# Mutating a minibinder against dUTPase

This site on deoxyuridine 5'-triphosphate nucleotidohydrolase (dUTPase) posed a problem of mixed chemistry. Aromatic and aliphatic side chains lay beside charged residues and exposed backbone, so a binder had to cover greasy surface without stranding polar groups. The starting design was a helical minibinder of 93 residues. All structures and binding outcomes here were computed, and none was measured.

Target sequence: MSEENLELKVEKLSADAILPTRGTEQSVGLDLYSNVEATIKPHDRTAIETGIAVAIPRGYYGRVASRSGLSLKFGLEVGAGVIDPDYRGPLVVILYNHSNIEYKVTKGSRIAQLICEKCALPAIVEVAAGSFKSEKDLQTERGTKGFGSTGV

Starting binder: DNEEKFEKLKEKIEELFEEMEEAIDNGTFFENDDEYAYKIFEVALELHELGRLTKEINDAFQEMMGILKVGVDSEEARERFKELMEEVLELLQ

In silico complex, binder last:
């Protein structure tokens, strides 16, 4: 239907905000930029304003993900990061600093990436206790076993 | 033994700064900005482990890394980076 013509509509909340960018034509993530200077104390986290708001297309959610270089080299990690498609508020990046020294976020630097991921919104249907073991049409070969069928 | 490690670390920092200054002078500095930012971060962690990462040194390192993270090659960026390197070396004395 519209999957090949998807648009991410973006509003700048400040004039100097930077729109998300794609590193290469095939990059799944859109780089997100800080609109602020900030300091993340060792072993702490800080919310970083991007200065933008986004309209994630219907049928998707936005996932704010770590950049691999920042994670590997500087010990930074994105927390939370689920952006609902009907959210129109400021896009904020939560950054954890796992390093023993502070990390200064530079205004205009890339701090995370945004990935639009396909998702379903299923209706929730409660079943009676024990149904997954007792009702034939809810049973599977995996059943209620976790961590592989051989691990018991 | 902390003093011996600190003296060796100072030599490592001086060598890194000489390498970066040569790269600035020959125009290759911003081609390796991620690597230099990481090397600065590494020596900051080593100073921290020795109890020698003062606020002033850390502020200078953070600004140096900030210049590299922005990645705009300009005369202002090159001159400011060199000023910061001199400042760090003075603070380590």
């Amino acid at each position: 239907m519209s999957e090949e013509n998807l648009e991410l509509k973006v509003e700048k909340l400040s004039a100097d905000a930077i729109l998300p960018t794609r590193g290469t034509e095939q990059s799944v993530g859109l780089d997100l930029y800080s609109n602020v200077e900030a300091t993340i104390k060792p072993h702490d986290r800080t919310a970083i304003e991007t200065g933008i708001a986004v309209a994630i297309p219907r049928g998707y959610y936005g996932r704010v993900a770590s950049r691999s270089g920042l994670s590997l080299k500087f010990g930074l990690e994105v927390g939370a990061g689920v952006i609902d498609p009907d959210y129109r508020g400021p896009l904020v990046v939560i950054l954890y600093n796992h390093s023993n020294i502070e990390y200064k976020v530079t205004k205009g630097s890339r701090i995370a990436q945004l990935i639009c991921e396909k998702c379903a919104l299923p209706a929730i249907v409660e079943v009676a206790a024990g149904s997954f073991k007792s009702e034939k049409d809810l049973q599977t070969e995996r059943g209620t076993k976790g961590f592989g069928s051989t691990g018991v | 033994d902390n003093e011996e490690k600190f003296e060796k670390l100072k030599e490592k920092i001086e060598e890194l700064f000489e390498e970066m200054e040569e790269a600035i002078d020959n125009g290759t500095f911003f081609e390796n900005d991620d690597e230099y930012a990481y090397k600065i971060f590494e020596v900051a962690l080593e100073l921290h482990e020795l109890g020698r990462l003062t606020k002033e040194i850390n502020d200078a390192f953070q600004e140096m890394m900030g210049i590299l993270k922005v990645g705009v090659d300009s005369e202002e960026a090159r001159e400011r980076f060199k000023e910061l390197m001199e400042e760090v070396l003075e603070l380590l004395q």

On the target, a helix supplied Leu70, Lys73 and Phe74, while loops and a short strand supplied Ser99 through Ser109. The binder's second helix laid Tyr38 against target Lys73, Phe41 against target Phe74 and Ile101, and Leu45 and His48 against that same isoleucine.

The binder's third helix made the polar contacts. Asn58 hydrogen-bonded to target Glu102, and Asp59, despite sitting near that like charge, formed a salt bridge with target Lys104. Gln62 hydrogen-bonded to the backbone of both target residues, and Lys69 to target Tyr103. Every mutation below was made in the binder, on the running best of the time.

## 1. Met65→Lys, Lys69→Gln and Val72→Glu

Scoring these three mutations suggested better binding to the target. In the third helix, Met65 had only grazed target Phe74. Lys65 lay against both Phe74 and Tyr103 and hydrogen-bonded to the backbone of target Lys104. Lysine plausibly suited the spot because its hydrocarbon stem can cover rings while its amine reaches a carbonyl.

Gln69 kept the hydrogen bond to target Tyr103 with less packing, and loop position 72 made no lasting contact either way. Binder Phe41 also gained target Ser99, and binder Val70 gained target Thr106. No single mutation could take the credit, and all three were carried forward.

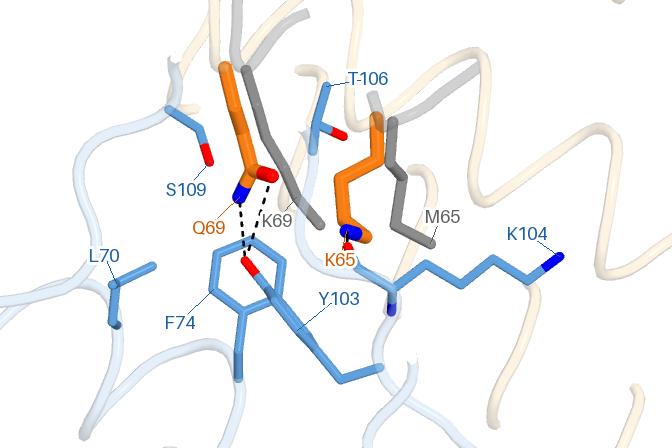
Lys69→Gln and Met65→Lys near target Phe74, Tyr103 and Lys104, with old side chains in gray, new ones in orange and target residues in blue. These views use one predicted model apiece and draw its polar contacts as dashes; some don't hold up in repeat predictions, and the text doesn't count them.

## 2. Tyr38→Phe, Lys65→Met and Gln69→Met

This combination gave a looser predicted binder than the running best. Phe38 still rested on target Lys73, but Met65 lost the backbone hydrogen bond and only skimmed target Phe74. Met69 traded its bond to target Tyr103 for glancing contacts, and binder Phe41 let go of target Ser99. The loss of polar partners in the third helix was the likeliest cause, and the mutant was dropped.

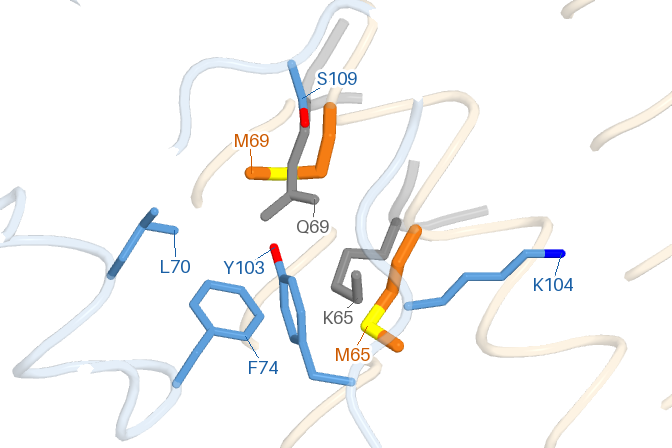
Gln69→Met and Lys65→Met beside target Phe74, Tyr103 and Lys104.

## 3. Glu35→Trp, Phe41→Lys and Asn58→His

With these mutations, the binder likely ranked far below the running best. It could not be placed reliably on the target, so only the old contacts offered clues. Glu35 had brushed target Lys73, Phe41 had covered target Phe74, Ser99 and Ile101, and Asn58 had hydrogen-bonded to target Glu102. Putting a charge on that largely hydrophobic patch was an obvious suspect, though any of the three could have contributed.

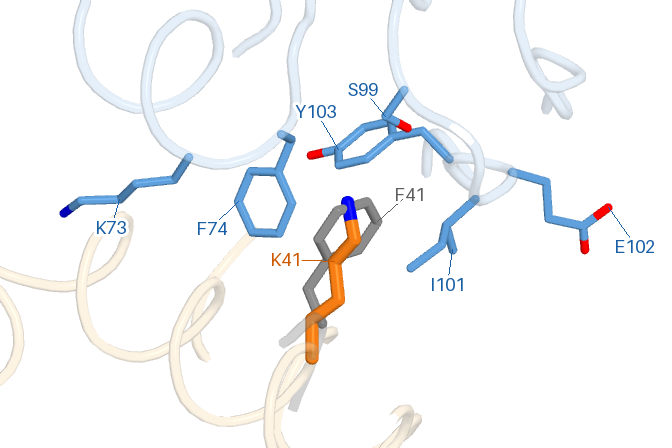
Phe41→Lys among target Phe74, Ser99 and Ile101.

## 4. Leu53→Val

The calculation for Leu53→Val pointed to poorer binding. Leu53, in the loop between the second and third helices, had just reached target Ile101. The shorter valine made no lasting contact, and binder Phe41 lost target Ser99. Leucine's length may have helped seat this end of the interface, and it was retained.

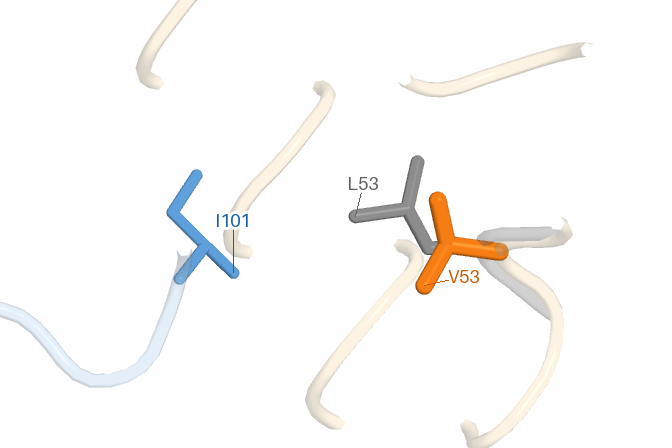
Leu53→Val near target Ile101.

## 5. Glu35→Leu

Glu35→Leu produced a much looser predicted binder than the running best. Glu35, early in the second helix, had made only fleeting contact with target Lys73. Leucine made no steady contact, and binder Val70 lost target Thr106. An acid near a lysine may help through longer-range attraction, but the contacts alone did not explain so large a drop.

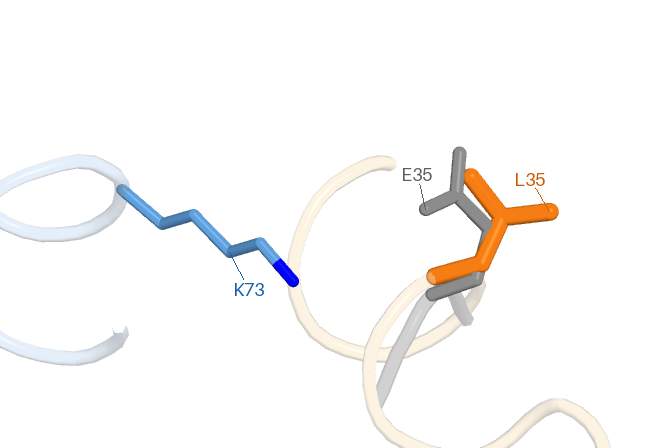
Glu35→Leu near target Lys73.

## 6. Phe41→Tyr, Leu45→Ala and Lys65→Leu

With this trio, the binder was expected to fall far below the running best, and no trustworthy complex emerged. Tyrosine added a hydroxyl to the ring that had covered target Phe74 and Ile101. Alanine removed most of the side chain that had lain on Ile101, and leucine could not reproduce Lys65's bond to the target backbone. The mutant could not separate these possible costs.

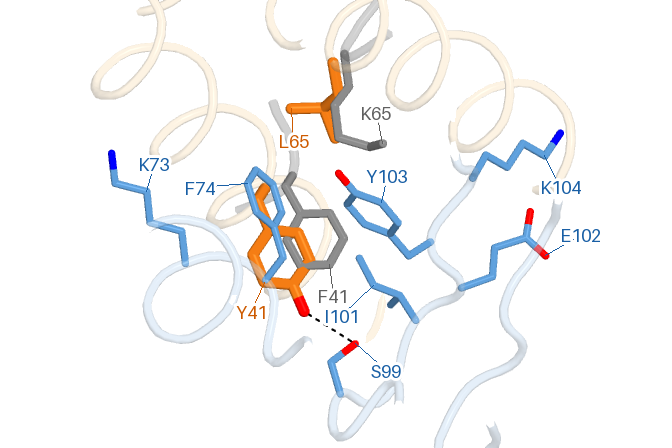
Phe41→Tyr and Lys65→Leu with target Phe74, Ile101, Tyr103 and Lys104.

## 7. Leu53→Gln

Scoring Leu53→Gln suggested far poorer binding, and the binder's placement became uncertain. Leucine's light touch on target Ile101 seemed too little to account for this. Since a polar amide fared worse than valine had, the loop may have needed a hydrophobic residue to hold the binder's own helices in position.

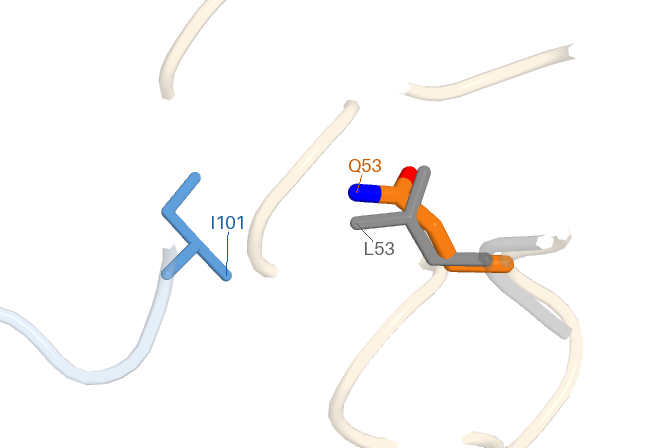
Leu53→Gln beside target Ile101.

## 8. Asp34→Pro, Ala37→Asp and Gln69→Thr

These three mutations gave a far looser predicted binder than the running best, with no dependable binding arrangement. In the second helix, Asp34 had grazed target Lys73 and Ala37 had grazed target Phe74. Proline removed a charge and constrained the backbone, while aspartate put a charge beside an aromatic ring. Threonine may also have been too short to keep Gln69's bond to target Tyr103. Which mattered most remained open.

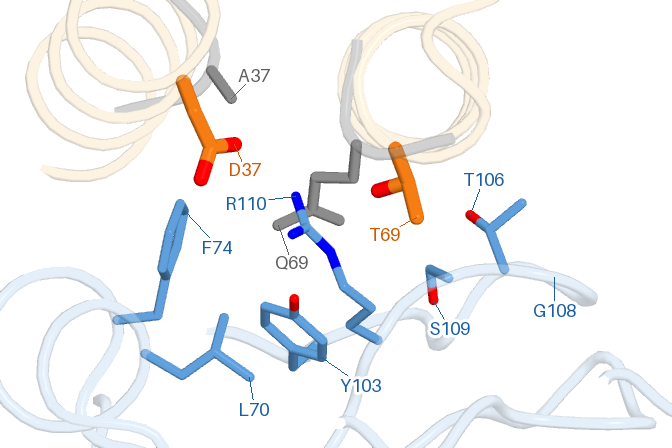
Gln69→Thr and Ala37→Asp, overlaid on the earlier design's pose, with target Leu70, Phe74 and Tyr103.

## 9. Val70→Gln

With Val70→Gln, the binder likely ranked far beneath the running best. Val70, at the end of the third helix, had nestled against target Thr106, whereas the glutamine mutant could not be positioned with confidence. A compact nonpolar side chain probably fitted against this target loop better than a longer, flexible amide.

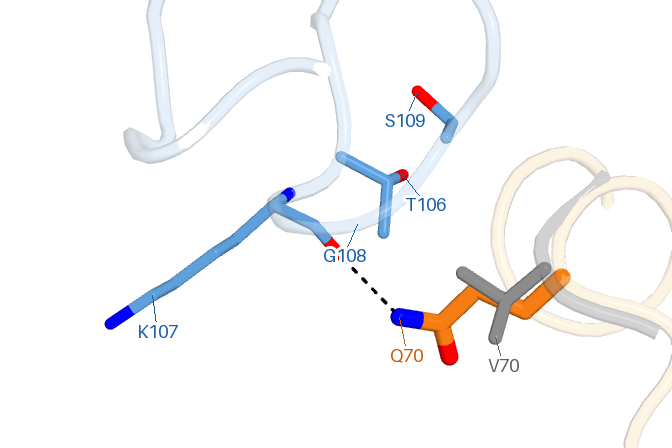
Val70→Gln beside the target loop from Thr106 to Ser109.

## 10. Phe41→Trp

The prediction for Phe41→Trp was better binding. Tryptophan kept phenylalanine's contacts with target Phe74, Ser99 and Ile101 and extended to Glu102 and Tyr103. The larger ring apparently filled spare room between the target's helix and strand while preserving the hydrophobic contact. Because it was the only mutation, the gain belonged to it, and Trp41 joined the running best.

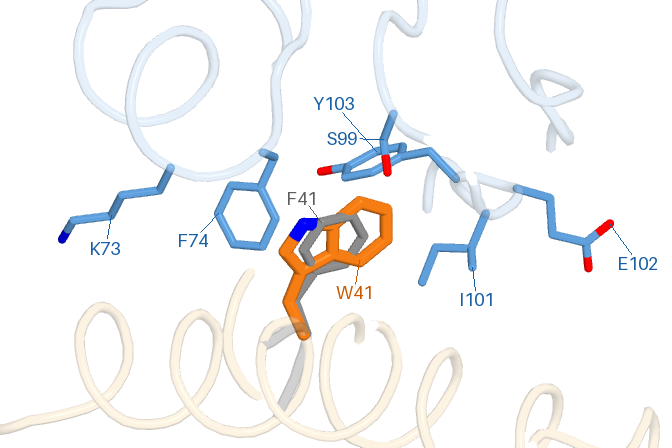
Phe41→Trp among target Phe74, Ser99, Ile101, Glu102 and Tyr103.

## 11. Leu45→Gln

Leu45→Gln yielded a much looser predicted binder than the running best. Glutamine still lay against target Ile101, one helical turn from Trp41, but binder Asn58 lost its hydrogen bond to target Glu102. In this design, an amide may have left the isoleucine with too little nonpolar cover and unsettled the neighboring contacts. Leu45 stayed.

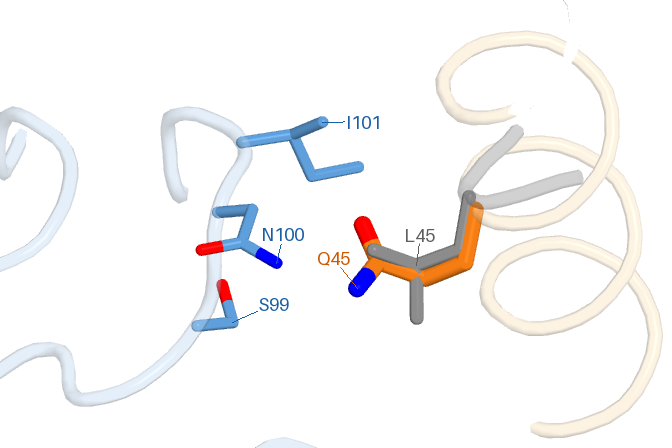
Leu45→Gln near target Ser99, Asn100 and Ile101.

## 12. Ala44→Met

With Ala44→Met, the binder likely ranked above the running best. Alanine, in the second helix, had scarcely reached target Ile101, while methionine settled against it. A flexible nonpolar chain is well suited to wrapping a branched one, and that probably outweighed binder Trp41's lost contact with target Glu102. Met44 was carried forward.

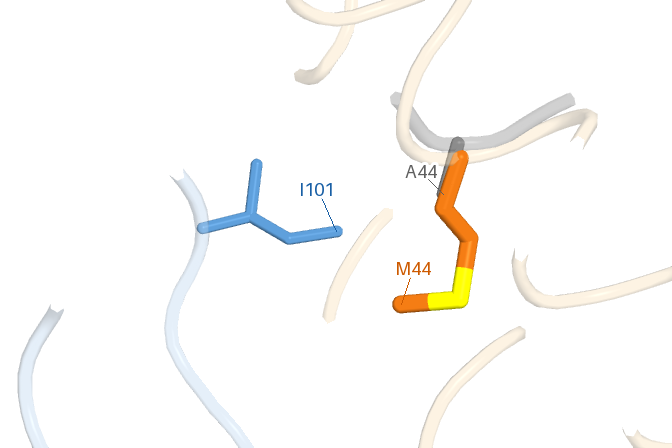
Ala44→Met beside target Ile101.

## 13. Gly66→Tyr

Scoring Gly66→Tyr suggested far poorer binding, and the model found no convincing way to seat the binder. Gly66 sat in the third helix, just touching target Thr106. Glycine lets a helix approach its partner closely, so there was probably no room for a bulky ring.

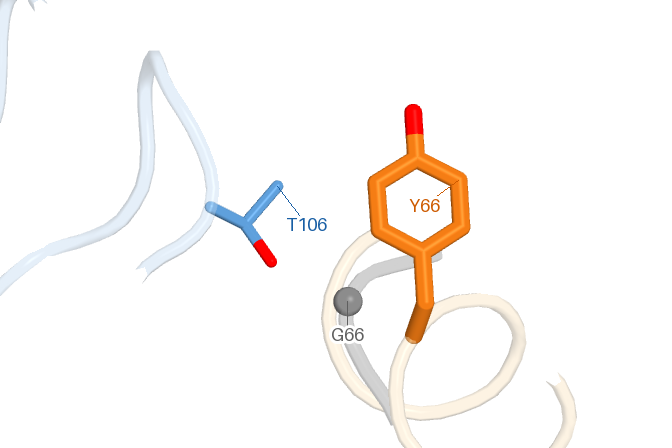
Gly66→Tyr next to target Thr106.

## 14. Tyr38→Phe

Tyr38→Phe gave a binder predicted to be about as tight as the running best. Both rings rested on target Lys73, so the hydroxyl appeared dispensable. Although the background had changed, this also pointed toward positions 65 and 69 as the trouble in mutant 2. With nothing gained, Tyr38 remained.

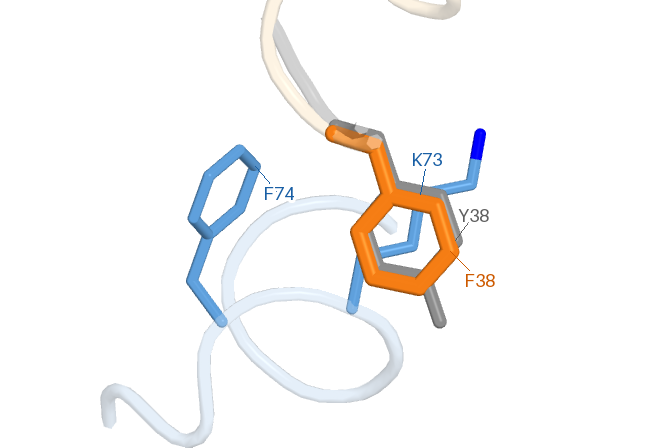
Tyr38→Phe with target Lys73 and Phe74.

## 15. Leu53→Trp

With Leu53→Trp, the binder was expected to rank below the running best. By this stage Leu53 sat firmly against target Ile101. Tryptophan lost that contact, although binder His48 picked up target Asn100. Smaller, polar and larger replacements had now all fared worse, suggesting that the loop favored leucine's shape as well as its hydrophobicity.

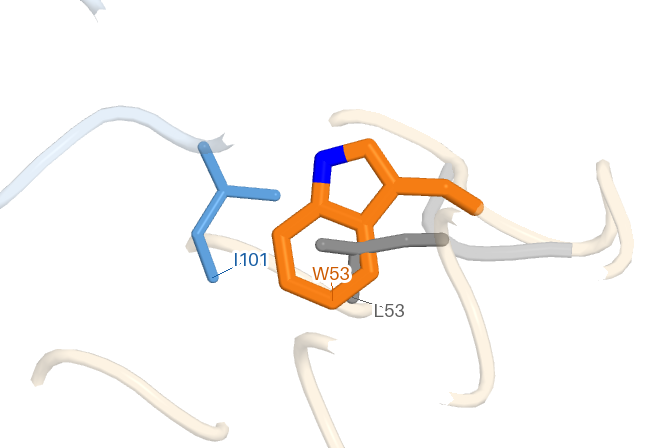
Leu53→Trp near target Ile101.

## 16. Lys8→Glu, Leu9→Val and Leu45→Gln

The calculation for these three mutations indicated essentially unchanged binding. Positions 8 and 9, in the first helix, had no lasting target contact before or after, and Gln45 kept leucine's contact with target Ile101. The contrast with mutant 11 could have come from the first-helix mutations or from Met44. None of the three was adopted.

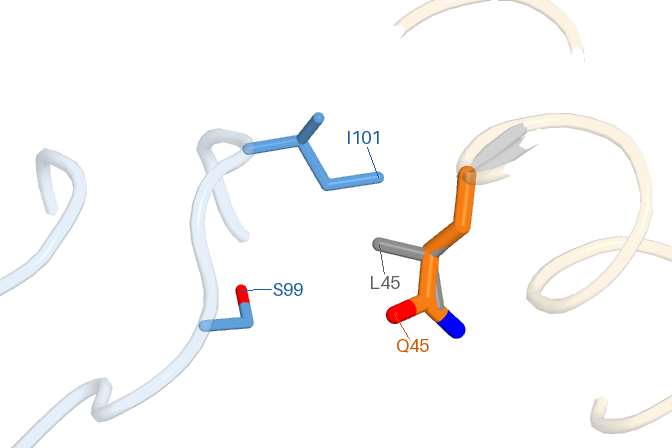
Leu45→Gln with target Ser99 and Ile101.

## 17. Leu45→Gln

On its own, Leu45→Gln gave a binder predicted to be roughly as tight as the running best. Gln45 again lay against target Ile101, and this time binder Asn58 lost no hydrogen bond. Only Met44 distinguished this mutant from mutant 11, so its extra cover on the isoleucine plausibly made leucine less necessary. The same mutation could thus be costly or harmless depending on a neighbor. The running best kept Leu45.

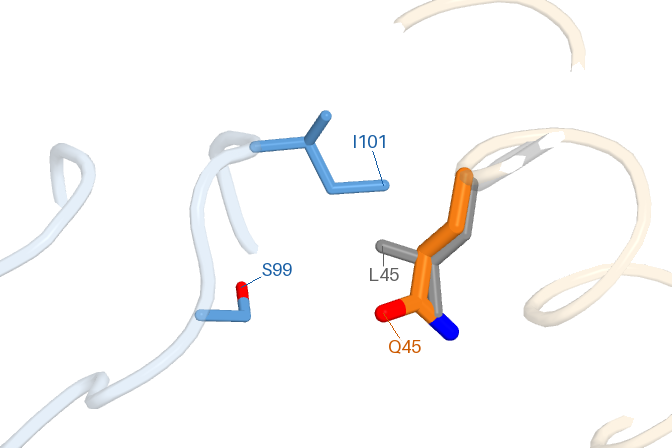
Leu45→Gln beside target Ser99 and Ile101.

## 18. Trp41→Phe, Gln62→Asn and Lys65→Met

With these mutations, the binder likely ranked far below the running best. Phe41 touched target Ser99 but no longer reached Tyr103. The shorter Asn62 hydrogen-bonded to target Glu102 but gave up glutamine's bonds to the backbone of Glu102 and Lys104. Met65 kept target Phe74 while losing Tyr103 and its own backbone bond.

Binder Gln69 found new hydrogen bonds to target Lys104 and Thr106, but binder Leu53 and Val70 came away from target Ile101 and Thr106, respectively. The new bonds apparently could not repay the combined losses, and the mutant was dropped.

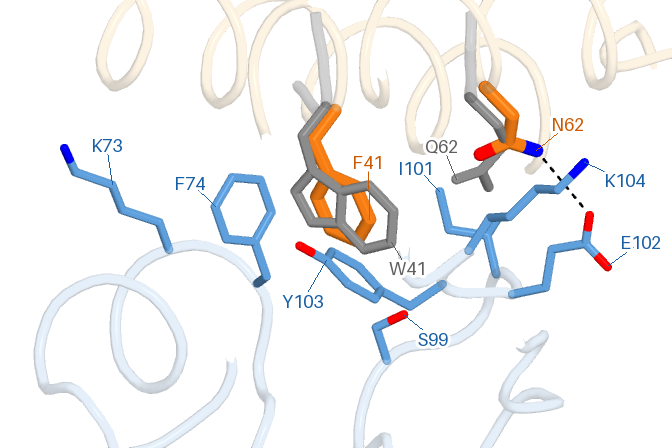
Trp41→Phe and Gln62→Asn with target Phe74, Ile101, Glu102, Tyr103 and Lys104.

## What this target wants from a binder

The best design overall was mutant 12, which carried Phe41→Trp, Ala44→Met, Met65→Lys, Lys69→Gln and Val72→Glu. It was predicted to bind far better than the starting design, through a confidently modelled interface.

Final binder: DNEEKFEKLKEKIEELFEEMEEAIDNGTFFENDDEYAYKIWEVMLELHELGRLTKEINDAFQEMKGILQVGEDSEEARERFKELMEEVLELLQ

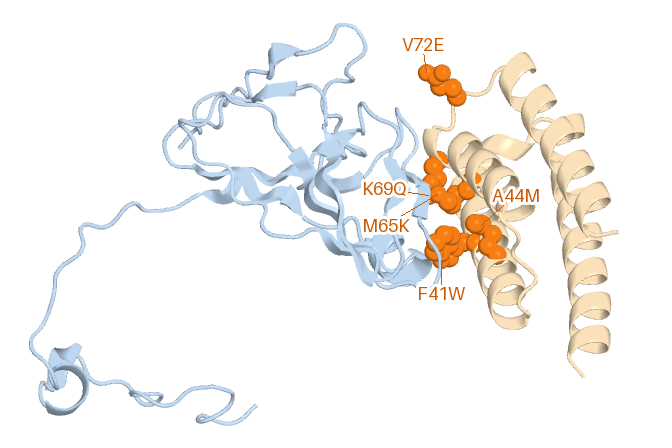
The final complex, with the target in pale blue, the binder in pale orange and side chains that differ from the start as orange spheres.

The predictions favored generous hydrophobic cover of target Phe74, Ile101 and Tyr103. Binder Trp41 spanned that patch, while Met44, Leu45, His48 and Leu53 surrounded the isoleucine. Position 45 tolerated glutamine only once Met44 was present, and either tyrosine or phenylalanine served at 38 against target Lys73.

Along the third helix, they favored polar side chains long enough to reach their partners: Gln62 and Lys65 for the target backbone, and Gln69 for target Tyr103, though these were only tested in combinations. Binder Asn58 and Asp59 remained paired with target Glu102 and Lys104, and compact Val70 fitted against target Thr106, Gly108 and Ser109.

The predictions argued against bulk at binder position 66, glutamine at 70, leucine in place of Glu35 and every replacement tried for Leu53. Three of those positions had scarcely touched the target when first mutated, so a light contact was no assurance that a residue was free to change.